Q: The target is a YolD-like family protein from Cytobacillus purgationiresistens.

Target sequence: MNLNVVLKNGSGAFFMVEQQALLKNFHEEDNKVLKPILDEQEMEQLGFLIMESLHYTLPIQITSWVDGYFEQIVGTVNKVDHLTKYIEIDKTEYKMRINIDNISNVKKV

Starting minibinder: SPLAREALKLFFSEKEVRLFDRKYAEFKARFPGLSPAQEVQLRRAIARAILALRAEEEARRNQ

A: All structures and outcomes here come from comparing computed predictions, not from measurements.

Q: What's the predicted binding outcome of L3F with L8I?

A: An improvement. In the binder's first helix, Phe3 keeps Leu3's contacts with target Phe48 and Met51 and also reaches Glu52, His55 and Tyr56, a partly aromatic patch that plausibly suits a ring. Binder Ile8 retains target Glu44 but gives up Glu40 and Met43, and packing shifts around binder Leu10 and Phe11. Both replacements enter the working design, sharing the credit.

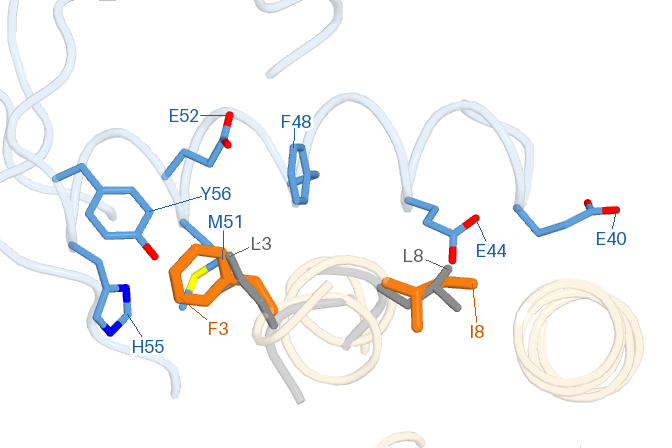
L3F and L8I, with old side chains gray, new ones orange and target residues blue, including Glu44, Phe48 and Tyr56. These views use one predicted model apiece and draw its polar contacts as dashes; the text goes by what most predictions agree on, which may be fewer bonds.

Q: Would E14K with R54Q tighten or loosen the modelled grip on the target?

A: Loosen it. Binder Glu14, in the second helix, only grazes target Leu83, as Arg54 in the third does target Met43. The variant cannot be placed reliably, and such faint contacts don't explain why.

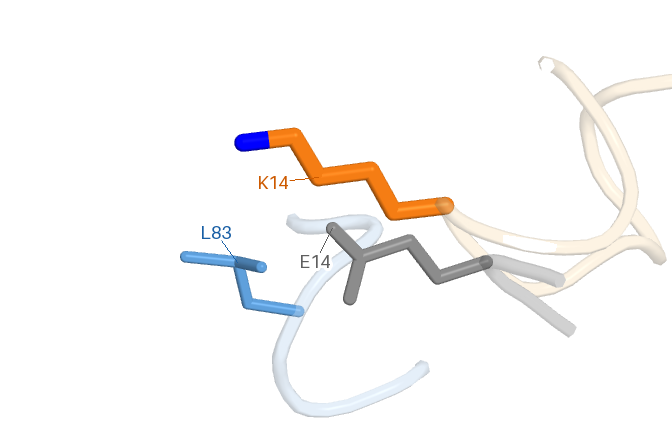
E14K beside target Leu83.

Q: Would A47N with L51Y be a gain or a loss for predicted binding?

A: A large loss, leaving the binder's placement uncertain. In its third helix, Ala47 brushes target Glu40, while Leu51 rests against target Asp39, Glu40 and Met43. Both replacements add bulk, so either might crowd this stretch.

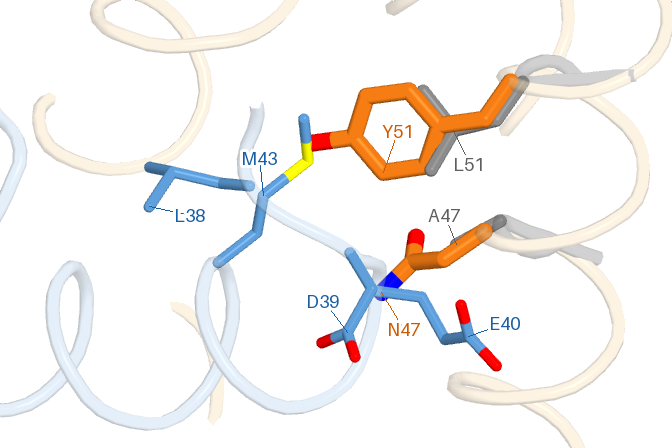
A47N and L51Y overlaid on the earlier pose, near target Asp39, Glu40 and Met43.

Q: True or false: compared with the working design, S1D with R44H changes predicted binding very little.

A: False; it improves, and both are kept. Binder His44 stays against target Glu40 and Gln41, trading arginine's salt bridge to target Glu44 for packing and a hydrogen bond. Binder Asp1, like serine, just skims target Phe48, and binder Phe11 loses target Leu46. The compact ring may fit better, but its effect isn't isolated.

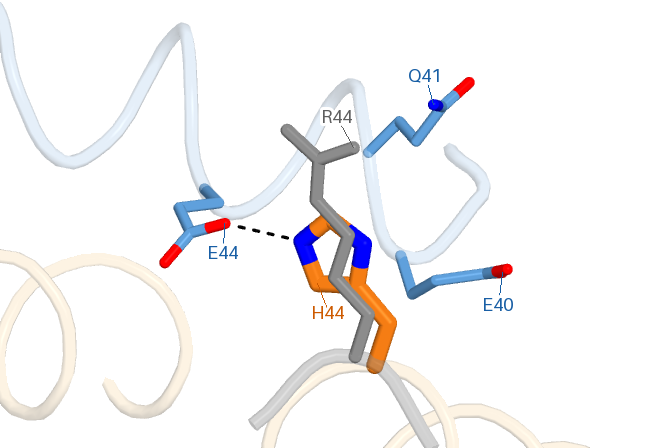
R44H with target Glu40, Gln41 and Glu44.

Q: True or false: P2R with F31H weakens predicted binding.

A: False; it barely shifts, so neither is adopted. Binder Arg2 lightly touches target Tyr56, where proline had no lasting contact, and binder Ile8 picks up target Glu40. Neither residue at binder position 31 engages the target steadily.

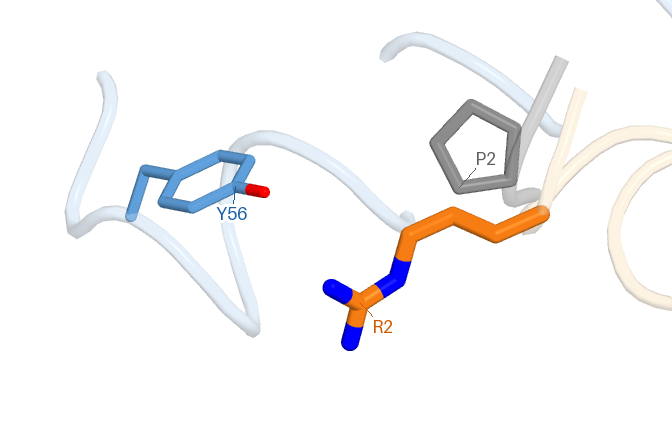
P2R near target Tyr56.

Q: What's the expected outcome for binding of A4P with I8T?

A: A large reduction, with no dependable bound arrangement. Binder Ala4 sits at the edge of target Glu44, and binder Ile8 presses against it. Proline may disrupt the first helix, while threonine offers less nonpolar surface.

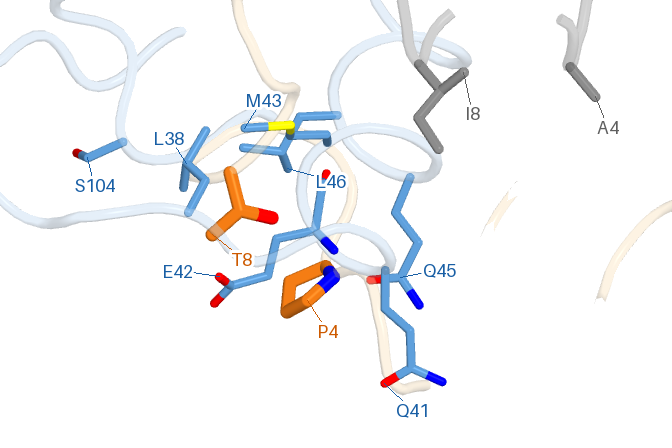
A4P and I8T overlaid on the earlier pose, with target residues including Gln41, Met43 and Leu46.

Q: Would F12L with R48W tighten or loosen the predicted grip?

A: Loosen it greatly, and the new contacts are uncertain. Binder loop residue Phe12 lies against target Met43, with a backbone hydrogen bond to target Lys85. Binder Arg48 forms a salt bridge with target Glu40. Tryptophan cannot pair charges that way, and leucine may cover the methionine less well.

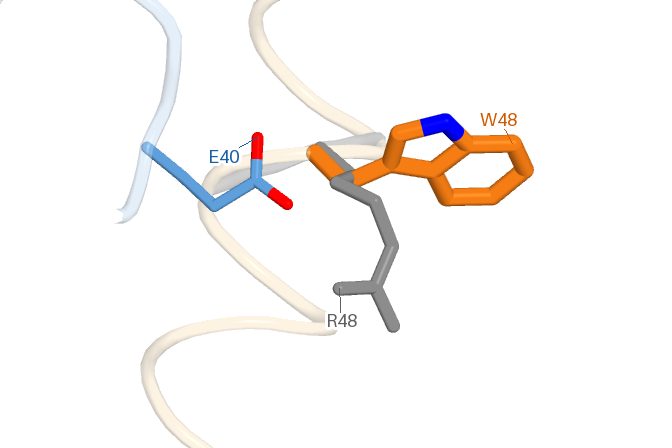
R48W overlaid on the earlier pose, beside target Glu40.

Q: Would K9H with S13N be a gain or a loss for computed binding?

A: A heavy loss, with no trustworthy bound position. Neither binder Lys9, in the first helix, nor Ser13, in the following loop, has a steady target partner in the working design, so contacts don't explain this step.

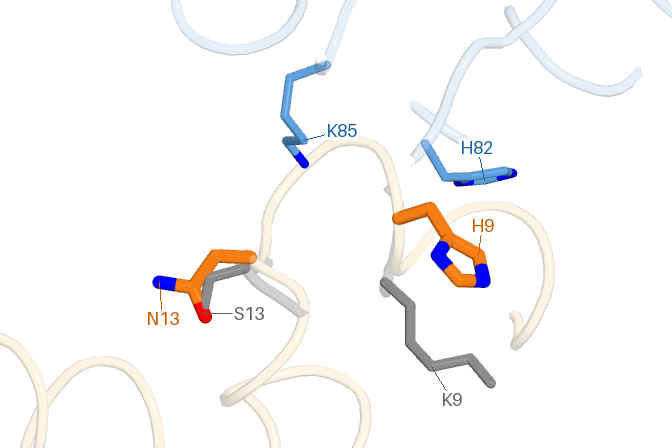
K9H and S13N overlaid on the earlier pose, near target His82 and Lys85.

Q: True or false: P2R with A49E leaves predicted binding close to the working design's.

A: False; it improves, and both are carried forward. Neither binder position holds a stable target contact before or after, so the cause is unclear. P2R brought no gain alongside F31H, which hints at a role for Glu49 in the third helix without establishing one.

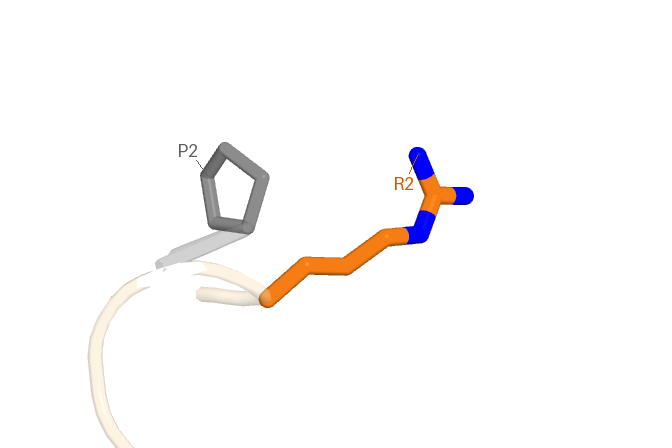
P2R, with no target residue near enough to draw.

Q: True or false: F3Q with I8L makes for a weaker binder in the predictions.

A: True, far weaker, with no clear placement. Glutamine removes the ring lying across target Phe48, Met51, Glu52, His55 and Tyr56. Binder Ile8 meets target Glu40 and Glu44, but so did the starting leucine, making the missing ring the likelier cause, though neither replacement is tried alone.

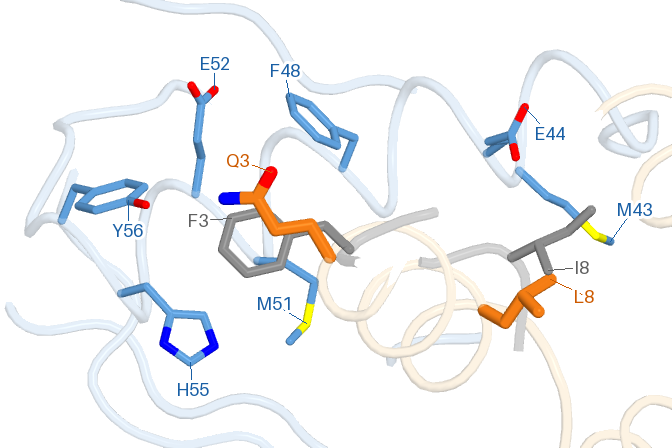
F3Q and I8L overlaid on the earlier pose, with target Glu44, Phe48, His55 and Tyr56.

Q: What's the modelled binding outcome of A7K with H44R?

A: A steep reduction, and the complex is uncertain. Binder Ala7 nestles against target Glu44, Gly47 and Phe48, where lysine probably lacks room. Binder His44's hydrogen bond to target Glu44 also goes, although earlier designs accommodated arginine there.

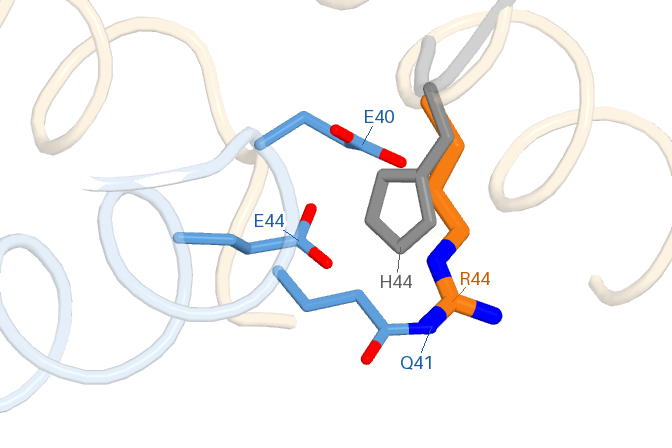
H44R overlaid on the earlier pose, beside target Glu40, Gln41 and Glu44.

Q: Would L10V with E14Q tighten or loosen the expected grip?

A: Tighten it, and both join the working design. Binder Leu10 touched target Ile50 and made a backbone hydrogen bond to Lys85; Val10 sits against target Gly47, Ile50 and Met51. Where binder Glu14 only grazed target Leu83, Gln14 lies against both it and His82, with a backbone-to-backbone hydrogen bond to the histidine.

Nearby, binder Phe11 gains target Ile50 and Ile103, and binder Phe12's backbone hydrogen bond moves from target Lys85 to His82, though binder His44 loses packing on target Glu44. Together, the smaller valine and neutral glutamine may let the loop settle closer.

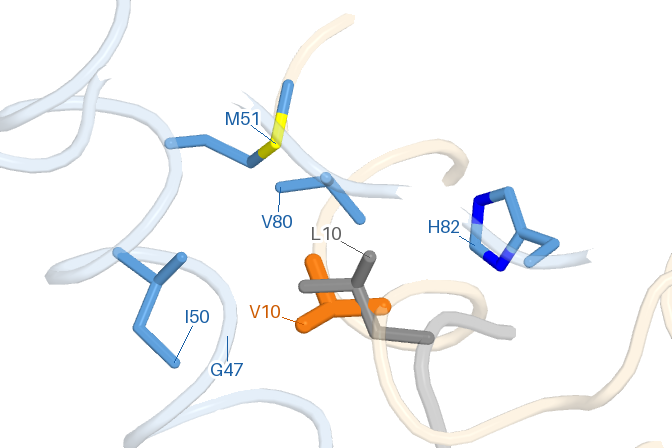
L10V among target Gly47, Ile50, Met51, Val80 and His82.

Q: Would F11L with R48V be a gain or a loss for predicted binding?

A: A large loss, with no reliable fit. Binder Phe11 occupies a hydrophobic patch of target Leu38, Met43, Leu46, Ile50 and Ile103, which leucine may underfill. Valine also forfeits binder Arg48's salt bridge to target Glu40. Either could be responsible.

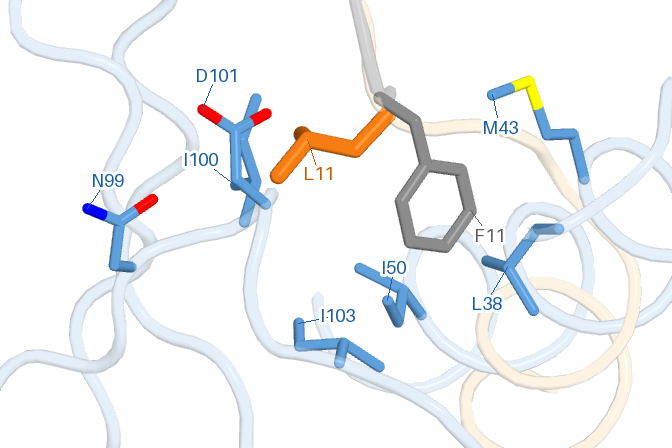
F11L overlaid on the earlier pose, with target Leu38, Met43, Ile50 and Ile103.

Q: True or false: F3A with S13T changes the working design's computed binding very little.

A: False; it deteriorates sharply, and the binder's position becomes doubtful. Alanine cannot match binder Phe3's reach across target Phe48, Glu52, His55 and Tyr56. Binder Ser13 now rests on target Lys85, however, so threonine's extra methyl group might also contribute.

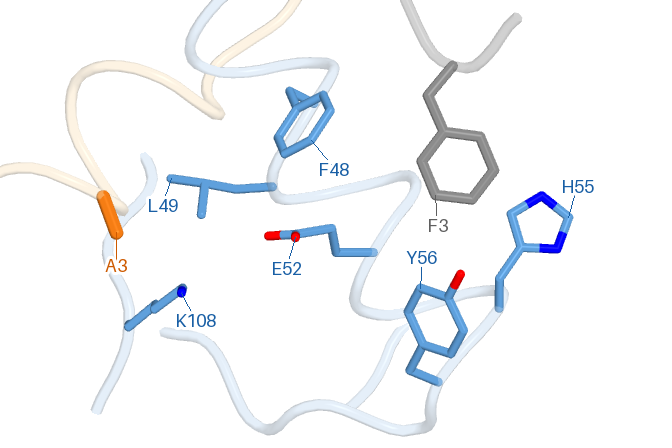
F3A overlaid on the earlier pose, facing target Phe48, Glu52, His55 and Tyr56.

Q: True or false: I8Y with Q14N weakens modelled binding.

A: True, by a wide margin. Binder Tyr8 keeps isoleucine's contact with target Glu44, hydrogen-bonds to it and reaches Glu40. Binder Asn14 stays against target His82 and Leu83 but loses the backbone hydrogen bond. Binder Phe11, Ser13 and His44 also lose target Ile50, Lys85 and Gln41, respectively. Poorer seating of the loop may outweigh the added contacts.

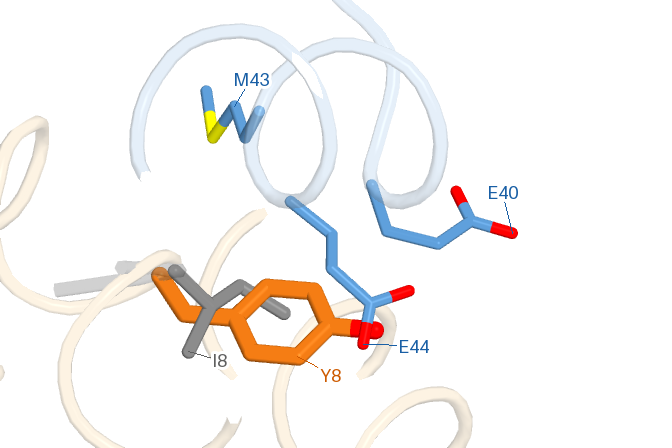
I8Y with target Glu40, Met43 and Glu44.

Q: What's the predicted binding outcome of V10T with F12L?

A: A large reduction, with no settled placement. Threonine puts a hydroxyl where binder Val10 meets nonpolar target Gly47, Ile50 and Met51. Leucine replaces binder Phe12, which covers target Met43 and hydrogen-bonds through the backbone to target His82. Either replacement could spoil the hydrophobic fit.

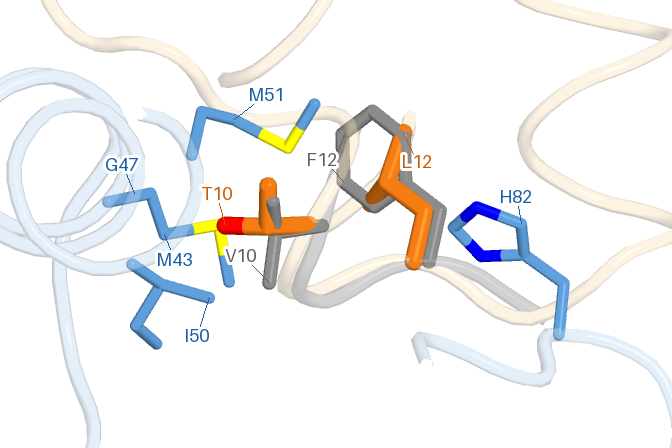
V10T and F12L overlaid on the earlier pose, with target Met43, Gly47, Ile50, Met51 and His82.

Q: Would A47T with R54H tighten or loosen the computed grip?

A: Loosen it. Binder Thr47 leans on target Glu40, which alanine only brushed, while binder position 54 swaps faint contacts with target Met43 and Asp101 for one with Lys85. Losing a positive charge near the aspartate might matter, but the contacts give no clear explanation.

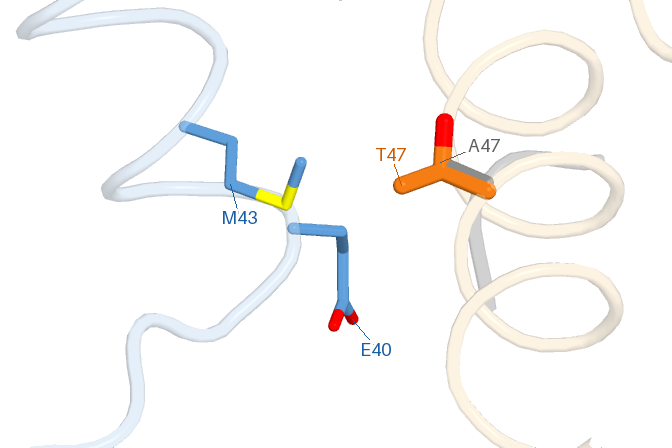
A47T with target Glu40 and Met43.

Q: Which design comes out best overall?

A: The one carrying S1D, P2R, L3F, L8I, L10V, E14Q, R44H and A49E. Its predicted binding is far better than the starting design's, and its interface is modelled with confidence.

Final sequence: DRFAREAIKVFFSQKEVRLFDRKYAEFKARFPGLSPAQEVQLRHAIAREILALRAEEEARRNQ

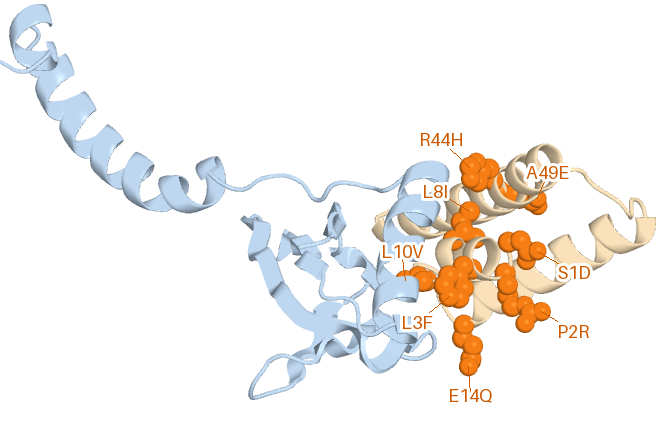
The final complex, with the target pale blue, the binder pale orange and side chains that differ from the start as orange spheres.

Q: What does this target want from a binder?

A: The predictions favor aromatic rings at binder positions 3, 11 and 12: Phe3 across target Phe48, His55 and Tyr56, Phe11 in the hydrophobic patch around target Leu46 and Ile50, and Phe12 on target Met43. Between them, they favor a small Ala7 and a nonpolar Val10 facing target Gly47, with Ile8 against target Glu44.

At the edges, they favor a neutral binder Gln14 beside target His82 and Leu83, and binder Leu51 on target Asp39 and Met43. The target's acidic Glu40 and Glu44 take positive or hydrogen-bonding partners, here binder Arg43, His44 and Arg48.

They disfavor removing the rings, adding bulk at binder positions 7, 47 or 51, putting proline at 4 or polar groups at 8 or 10, and giving up Arg48 or Arg54. Since every step pairs two replacements, each single-position preference remains an inference.